Target, a gamma-glutamylcyclotransferase family protein from Limnohabitans sp. Rim8: MNYYIFIYGTLLPGLGLHPHMLGGLWVADARCHAHLYDLGEYPGMTRSMPGDPSCVTGEVYTVDESHLHRLDELEGLVPGNDEASLYLRQRITLVNPGNLLSFEVWGYFYNGSLTGCPRIHSGDYKEYLSCKFSGLRE

Starting binder, a 76-residue minibinder: NELIEELKKLIKKAEEAVEEIKELIKEFHRAAAKGLSPKEQEKVKELAEEITEKFAELYKIIPQIKFIIEKIKKKQ

This is the structural model for those sequences.
């Protein structure tokens, strides 16, 4: 059984967790209705209110059930203990879903404190990283 | 009394495993921020393995807790 998963952070191509997407199949570039935050060295998205224009930029993959279980563990989902989980996997709302309209698409929502975490208003983590580090070196 | 003390030990062990998982996950994501070179990925792989091992430990503790709870219920 295959699942559609939206990734928007370090699992994206070229970033440090992308090797953990090996075995999955890329489906589409996508945007999710959500807010994005800089959590220090990795990002997290949070739910937004209906009608909020804010989007998070990412990609949709298909993964099988064992692969999804592995991603859940690496994203810190503690079974039966949402309070202890770093991220929670929940259904997302895609901007202009196209062919994905009839499918459940899942995403990882940050479940911790946002105190002191800058908002990434563009919703684009790769673009954010290029800007964040350009002023420090090269 | 004995069953209750064993239950308390198992619950504490489970709570400690959860706290270790939470810290390992944060370290894993921090290590991943370094990049994709083989050297940078060595730490990411080590942490992924530690995460797997700690989750496996937690999965073993939970059934033991359930078993003890059932034994306590049976004595009531």
């Amino acid at each position: 059984m295959n699942y559609y998963i939206f990734i928007y952070g370090t699992l994206l191509p070229g970033l440090g967790l992308h090797p953990h997407m090996l075995g999955g199949l890329w489906v589409a570039d996508a945007r999710c209705h959500a807010h994005l935050y800089d959590l220090g060295e990795y990002p997290g998205m949070t739910r937004s209110m209906p009608g909020d224009p804010s989007c998070v930029t990412g990609e949709v993959y298909t993964v099988d059930e064992s692969h999804l279980h592995r991603l859940d563990e690496l994203e810190g989902l503690v079974p039966g203990n949402d309070e202890a989980s770093l991220y929670l996997r929940q259904r997302i709302t895609l901007v202009n879903p196209g062919n994905l309209l009839s499918f459940e698409v899942w995403g990882y929502f940050y479940n911790g404190s946002l105190t002191g975490c800058p908002r990434i208003h563009s919703g684009d983590y790769k673009e954010y990283l290029s800007c964040k580090f350009s002023g420090l070196r090269e | 009394n004995e069953l209750i003390e064993e239950l308390k030990k198992l619950i504490k062990k489970a709570e400690e495993a959860v706290e270790e998982i939470k810290e390992l996950i944060k370290e894993f994501h921090r290590a991943a921020a370094k990049g994709l070179s083989p050297k940078e990925q060595e730490k990411v792989k080590e942490l992924a393995e530690e995460i797997t091992e700690k989750f496996a430990e937690l999965y073993k503790i939970i059934p033991q807790i359930k078993f003890i709870i059932e034994k306590i219920k049976k004595k009531q």

The site on the target combines nonpolar side chains (Leu17, Leu74, Leu86), acidic ones (Glu41, Glu73, Glu75) and loop backbone around Gly14 and Gly16. The binder meets it with two helices and their connecting loop. Every structure and outcome here comes from computation, and no binding has been measured. Each step mutates the incumbent, the best design so far.

What is your call on Ile25Trp with Phe55Ala: keep, cut, or indifferent? Cut; predicted binding worsens sharply. In the incumbent, Ile25 on the first helix rests against the target's Leu74, Gly76 and Leu86, while Phe55 on the second covers the target's Glu73 and Leu77. The variant cannot be placed reliably. Tryptophan may crowd one patch while alanine leaves the other bare, but the two effects cannot be separated.

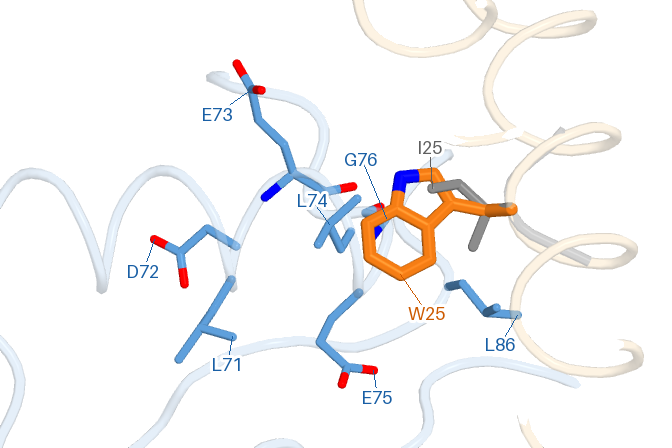
Ile25Trp near target Leu74, Gly76 and Leu86, with the old side chain gray, the new one orange and target residues blue. The close-ups each come from a single predicted structure, whose polar contacts are dashed; some don't hold up in repeat predictions, and the text doesn't count them.

How does Lys22Arg with Phe55His alter the interaction between binder and target? The predicted interaction is greatly diminished. The binder's Lys22 touches target Ala84 beforehand, and no dependable arrangement emerges afterward. Arginine preserves the charge, so suspicion leans toward histidine, which offers target Glu73 and Leu77 a smaller, more polar ring than phenylalanine does.

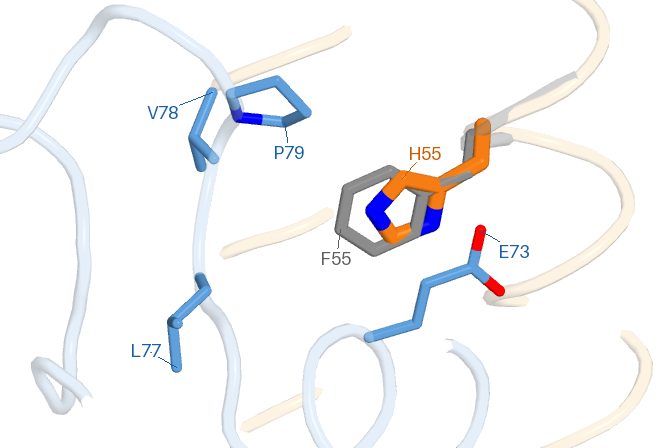
Phe55His beside target Glu73, Leu77, Val78 and Pro79.

Would Ala33Phe with Gln41Glu hurt the binder's grip? Yes, it is predicted to weaken binding severely, leaving the binder's position uncertain. The incumbent's Ala33 lies against target Glu41, and its Gln41 hydrogen-bonds to the backbone of target Gly16. Phenylalanine may not fit where a methyl group does, and glutamate lacks glutamine's hydrogen-bond donor.

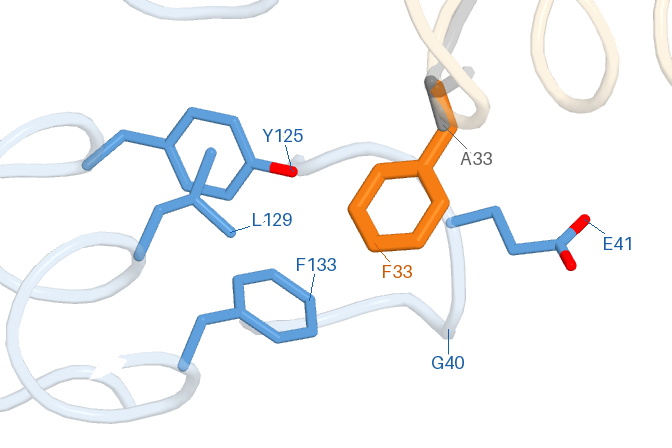
Ala33Phe with target Glu41, Tyr125, Leu129 and Phe133.

Which label suits Gln41Phe with Phe55His: beneficial, detrimental, or neutral? Strongly detrimental, by prediction, with no trustworthy complex to inspect. A phenylalanine side chain cannot reproduce the hydrogen bond to target Gly16. Histidine at binder position 55 has now failed alongside two different mutations, which strengthens the case against it without isolating it.

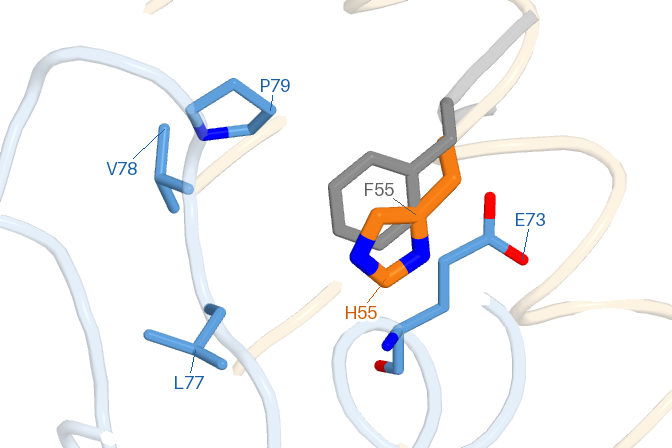
Phe55His shown with target Glu73 and Leu77 through Pro79.

Does Ile25Val with Ile62Leu weaken the interaction? No, the modelled interaction tightens. The binder's Val25 keeps isoleucine's contacts with target Leu74, Gly76 and Leu86 and adds Glu75, while binder Lys26 now reaches target Leu86. Binder position 62 has no lasting contact before or after. A plausible reading is that trimming one carbon lets the first helix settle closer, though Leu62 could contribute indirectly. Both mutations enter the incumbent.

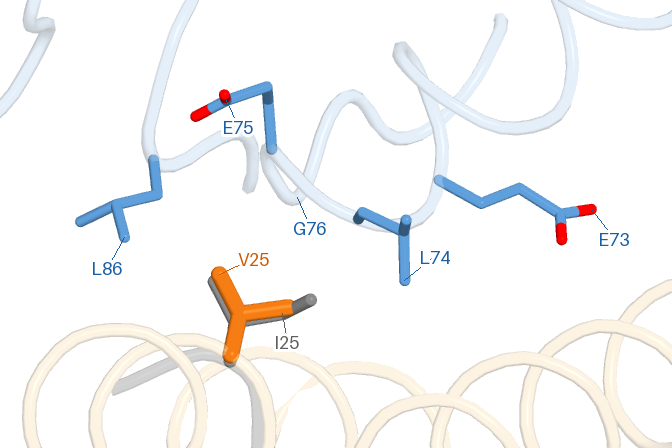
Ile25Val among target Leu74, Glu75, Gly76 and Leu86.

Keep, cut, or indifferent for Leu36Gln with Phe55Tyr? Cut; computed binding worsens. Leu36, in the binder's loop, spreads over target Gly14, Leu15, Gly16 and Pro19. Glutamine retains the Gly16 contact and hydrogen-bonds to the Gly14 backbone, giving up the rest. Binder Tyr55 stays against target Glu73 and bonds to the backbones of Glu73 and Leu77. Elsewhere, binder Val18 and His29 pick up target Val78 and Leu17, respectively. These gains may not repay the nonpolar packing lost at the loop, since polar groups must shed water to make their bonds.

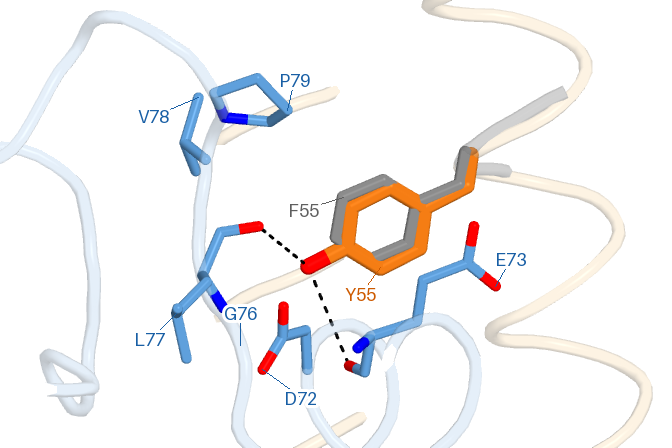
Phe55Tyr next to target Glu73, Gly76 and Leu77.

How does Ile11Glu with Phe28Leu alter the interaction? The predicted interaction is enhanced. Binder Phe28 touches target Leu17, His20 and Leu74, and leucine keeps only the two leucines. Binder position 11 makes no steady contact in either form. Along the first helix, Val18, Lys22 and Lys26 gain target Ala84, Leu86 and Tyr42, respectively, while binder Ala33 and Ile51 lose their packing. The smaller side chain may let the helix seat better, though neither mutation is tested alone. Both are carried forward.

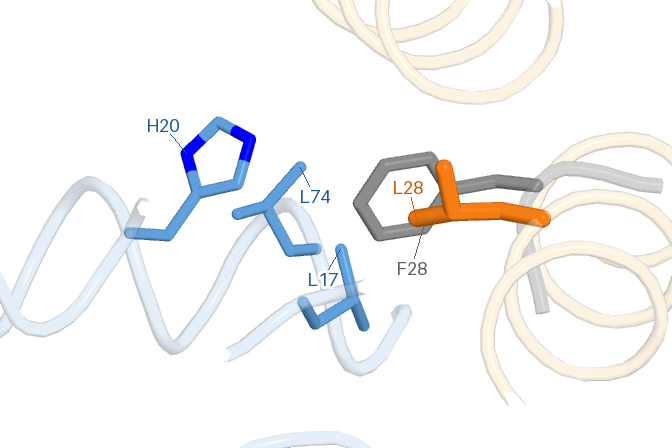
Phe28Leu with target Leu17, His20 and Leu74.

Would Ala33Ser with Ala48Val hurt the binder's grip? Yes, binding is expected to be much weaker. The incumbent's Ala33 grazes target Thr10, Leu15, Glu41, Tyr125 and Leu129, and its Ala48 grazes target His20, Arg70 and Leu74. The variant sits differently, with neither new residue holding a contact. Such light original contacts do not explain so large a loss.

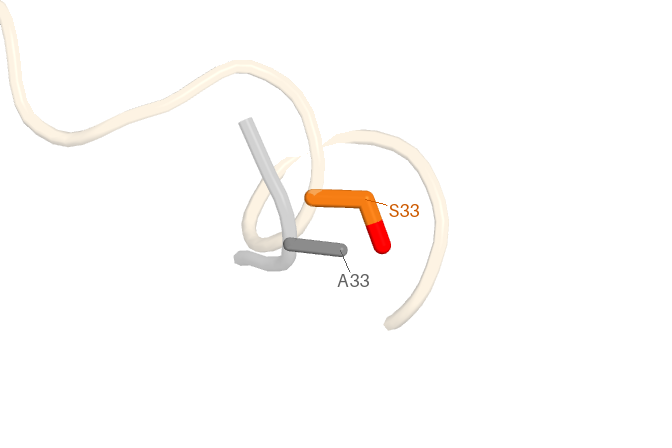
The old and new side chains for Ala33Ser.

Is Val25Phe with His29Asn beneficial, detrimental, or neutral? Very detrimental in the prediction. Binder His29 hydrogen-bonds to target Thr10, Glu75 and the Leu74 backbone while lying against Leu17 and Tyr42. After mutation the binder adopts another placement, and neither position engages the target steadily. Asparagine may be too short to sustain that network, and phenylalanine, like tryptophan earlier, may overfill position 25.

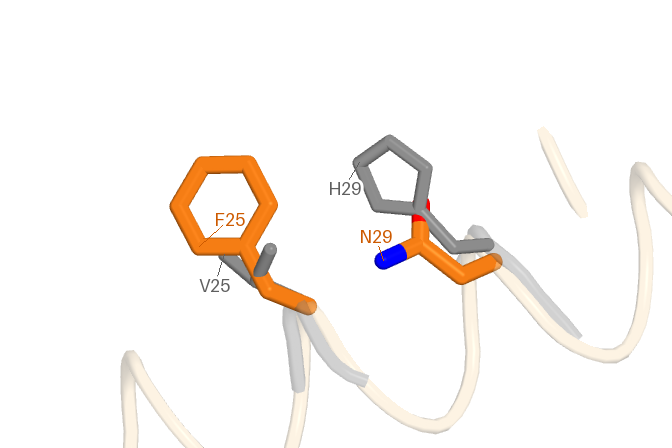
A close view of His29Asn and Val25Phe.

Does Val18Asn with Ala48Leu weaken the interaction? No, the computed interaction is essentially unaffected. Binder Asn18 keeps valine's contact with target Ala84 but drops Val78. Binder Leu48 settles against target His20, and the hydrogen bond from binder Thr52 to target Arg70 disappears. Gains and losses may cancel, or these contacts may matter little. The incumbent stands.

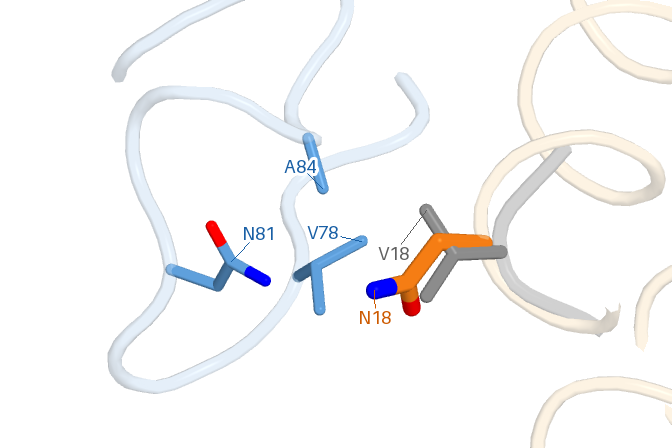
Val18Asn near target Val78, Asn81 and Ala84.

What is your call on His29Ile with Thr52Tyr? Cut; predicted binding is far worse, and the binder finds no convincing position. Isoleucine's side chain cannot make any of histidine's hydrogen bonds, and tyrosine puts a large ring where threonine bonds to target Arg70. Since that Arg70 bond vanishes in the previous step at no net cost, losing His29 looks the likelier cause.

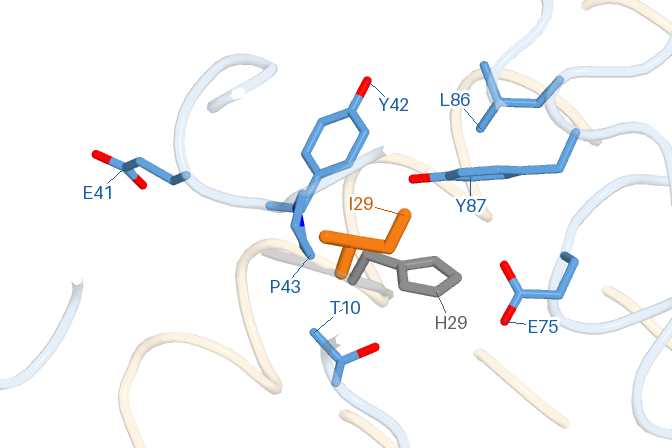
His29Ile among target Thr10, Tyr42 and Glu75.

What does Leu36Phe with Phe55Asp do to the interaction? The modelled interaction is greatly diminished, with no reliable bound structure. Aspartate replaces a ring lying on target Glu73 with a negative charge that probably repels it. Phenylalanine may also fit the target's Gly14 to Gly16 loop less well than leucine does.

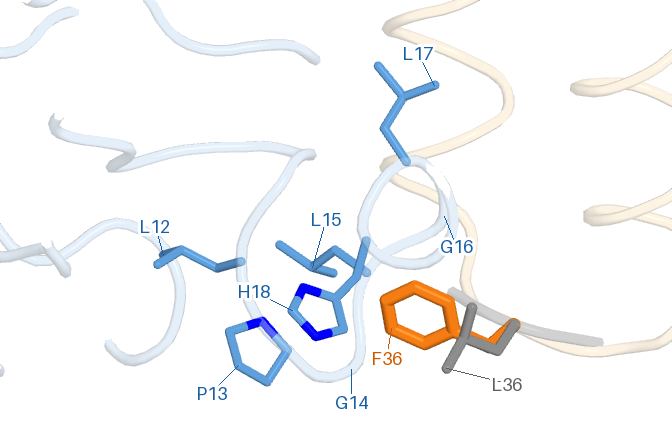
Leu36Phe beside target Gly14, Leu15 and Gly16.

Would Ile21Met with Val25Ala hurt the binder's grip? Yes, it is predicted to weaken binding. Alanine only brushes the four target residues that valine sits firmly against, and binder His29 loses target Leu17. Binder position 21 merely trades a faint contact with target Gly76 for one with Val78. Position 25 therefore appears to have a preferred size, with alanine too small and the aromatics too large.

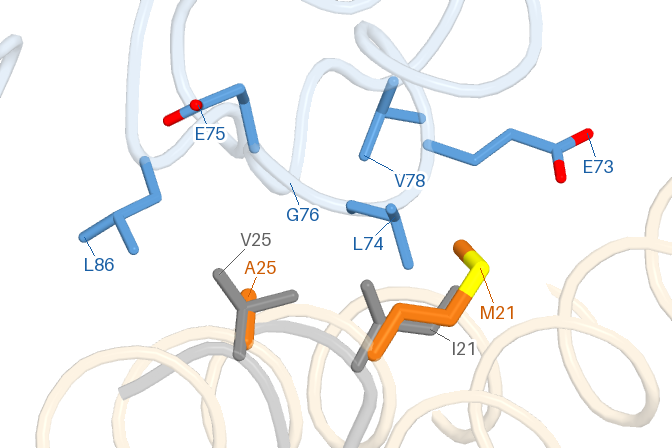
Val25Ala and Ile21Met with target Leu74, Gly76, Val78 and Leu86.

Which label fits Leu36Ile with Tyr59Glu: beneficial, detrimental, or neutral? Neutral, as computed, so neither is adopted. Binder Ile36 holds target Gly14 and Leu15 but releases Gly16 and Pro19. Binder Tyr59 touches target His69 and hydrogen-bonds to Glu73, whereas glutamate brings a like charge near Glu73. The contacts alone would suggest a loss, so perhaps solvent softens the repulsion and isoleucine preserves enough of the loop's packing.

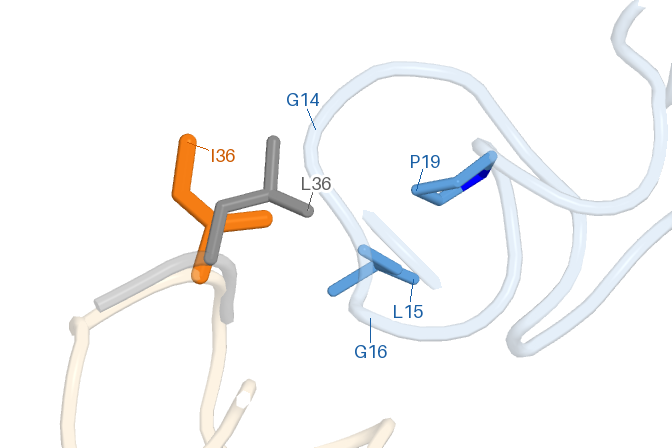
Leu36Ile with target Gly14, Leu15, Gly16 and Pro19.

Does Ile21Leu with Tyr59Pro weaken the interaction? Yes, the predicted interaction weakens. Binder Leu21 only skims target Val78, and Pro59 gives up tyrosine's contacts. Binder Phe55 gains target Gly76, but Val25 loses target Leu74. Because glutamate also forfeits the tyrosine's contacts without evident harm, proline's tendency to distort a helix is a more plausible explanation than those missing contacts.

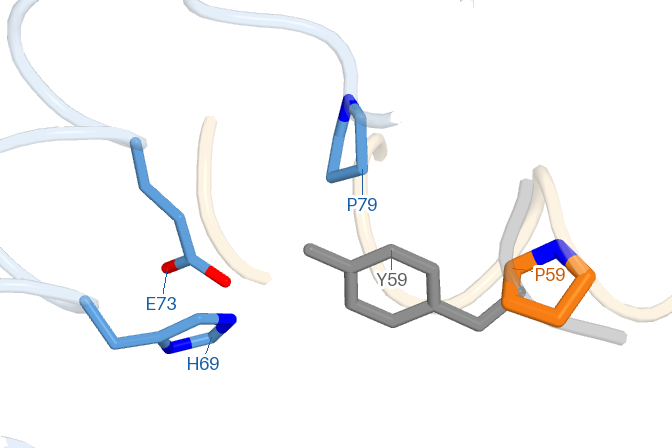
Tyr59Pro near target His69, Glu73 and Pro79.

Keep, cut, or indifferent for Lys22Tyr with Ala33Glu? Cut; modelled binding worsens greatly. The binder shifts to a different placement, where Tyr22 lacks lysine's contact with target Leu86 and Glu33 has no steady partner. In the original placement, glutamate would bring bulk and negative charge close to target Glu41. Each replacement of Ala33 so far accompanies a large loss, which suggests little room there.

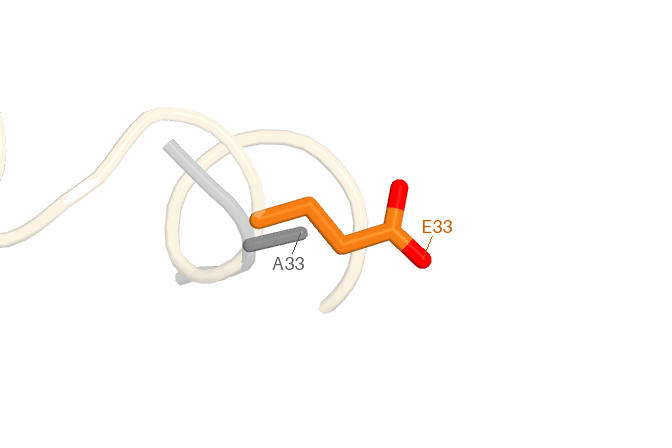
The old and new side chains for Ala33Glu.

How does Phe55Met with Leu58Ala alter the interaction? The computed interaction is diminished. Binder Met55 touches target Glu73 and adds Gly76, while Ala58 loses leucine's slight contact with target Val78. Target Glu73 gains a hydrogen bond from binder Thr52 and loses the one from Tyr59. A flexible chain may substitute poorly for a flat ring, or removing Leu58 may loosen the binder's own packing.

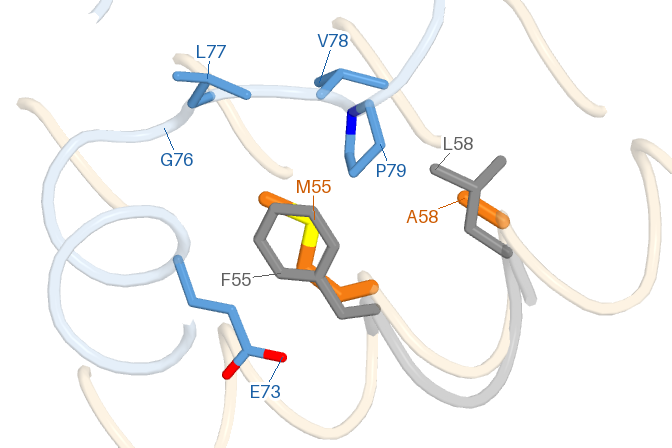
Phe55Met and Leu58Ala beside target Glu73, Gly76 and Val78.

Would Ala48Val with Thr52Arg hurt the binder's grip? No, binding is expected to hold steady, and the incumbent remains. Binder Val48 makes fuller contact with target His20 and Leu74, while Arg52 abandons the bond to target Arg70 and just reaches Glu73. Since Ala48Val is tolerated here, its earlier failure alongside Ala33Ser probably traces to the serine.

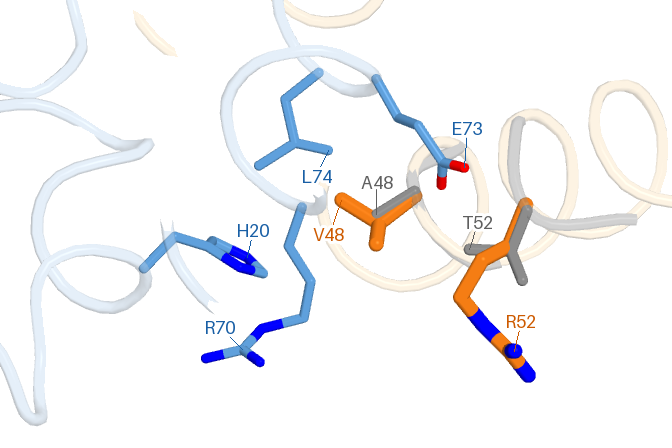
Ala48Val and Thr52Arg with target His20, Arg70, Glu73 and Leu74.

Is Gln41Met with Phe55Tyr beneficial, detrimental, or neutral? Neutral by prediction, and neither is kept. Binder Met41 leans on target Gly16 in place of a hydrogen bond, and Tyr55 again bonds to the backbones of target Glu73 and Leu77. Binder Ala33 gains target Tyr125, Val18 loses target Ala84, and Leu36 loses target Gly16 and Pro19. Tyrosine thus seems acceptable at 55, which points to Leu36Gln as the trouble in their shared step.

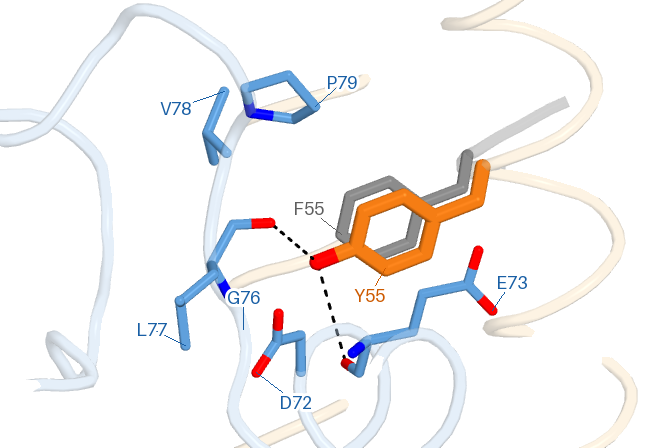
Phe55Tyr shown with target Glu73, Leu77 and Pro79.

The best design carries Ile11Glu, Ile25Val, Phe28Leu and Ile62Leu, and is predicted to bind far better than the start: NELIEELKKLEKKAEEAVEEIKELVKELHRAAAKGLSPKEQEKVKELAEEITEKFAELYKILPQIKFIIEKIKKKQ

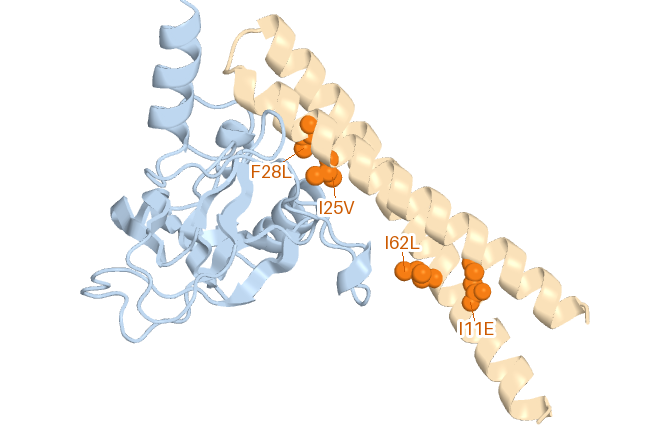
The final complex, with the target pale blue, the binder pale orange and side chains that differ from the start as orange spheres.

The predictions favor a binder whose first helix lies close to the target on modestly sized side chains, although paired mutations make each assignment an inference. They favor valine at 25 against target Leu74 through Gly76 and Leu86, leucine at 28 against target Leu17 and Leu74, and histidine at 29 for hydrogen bonds to target Thr10, Glu75 and the Leu74 backbone. Binder position 33 does best as alanine, 36 as leucine or isoleucine over the target's Gly14 and Leu15, and 55 as phenylalanine or tyrosine on target Glu73. Glutamine or methionine serves at 41, and positions 18, 48, 52 and 59 allow some variation.

The changes to avoid in the binder are aromatics or alanine at 25, replacing His29, enlarging Ala33, glutamine at 36, small, acidic or histidine side chains at 55, and proline at 59 in the second helix.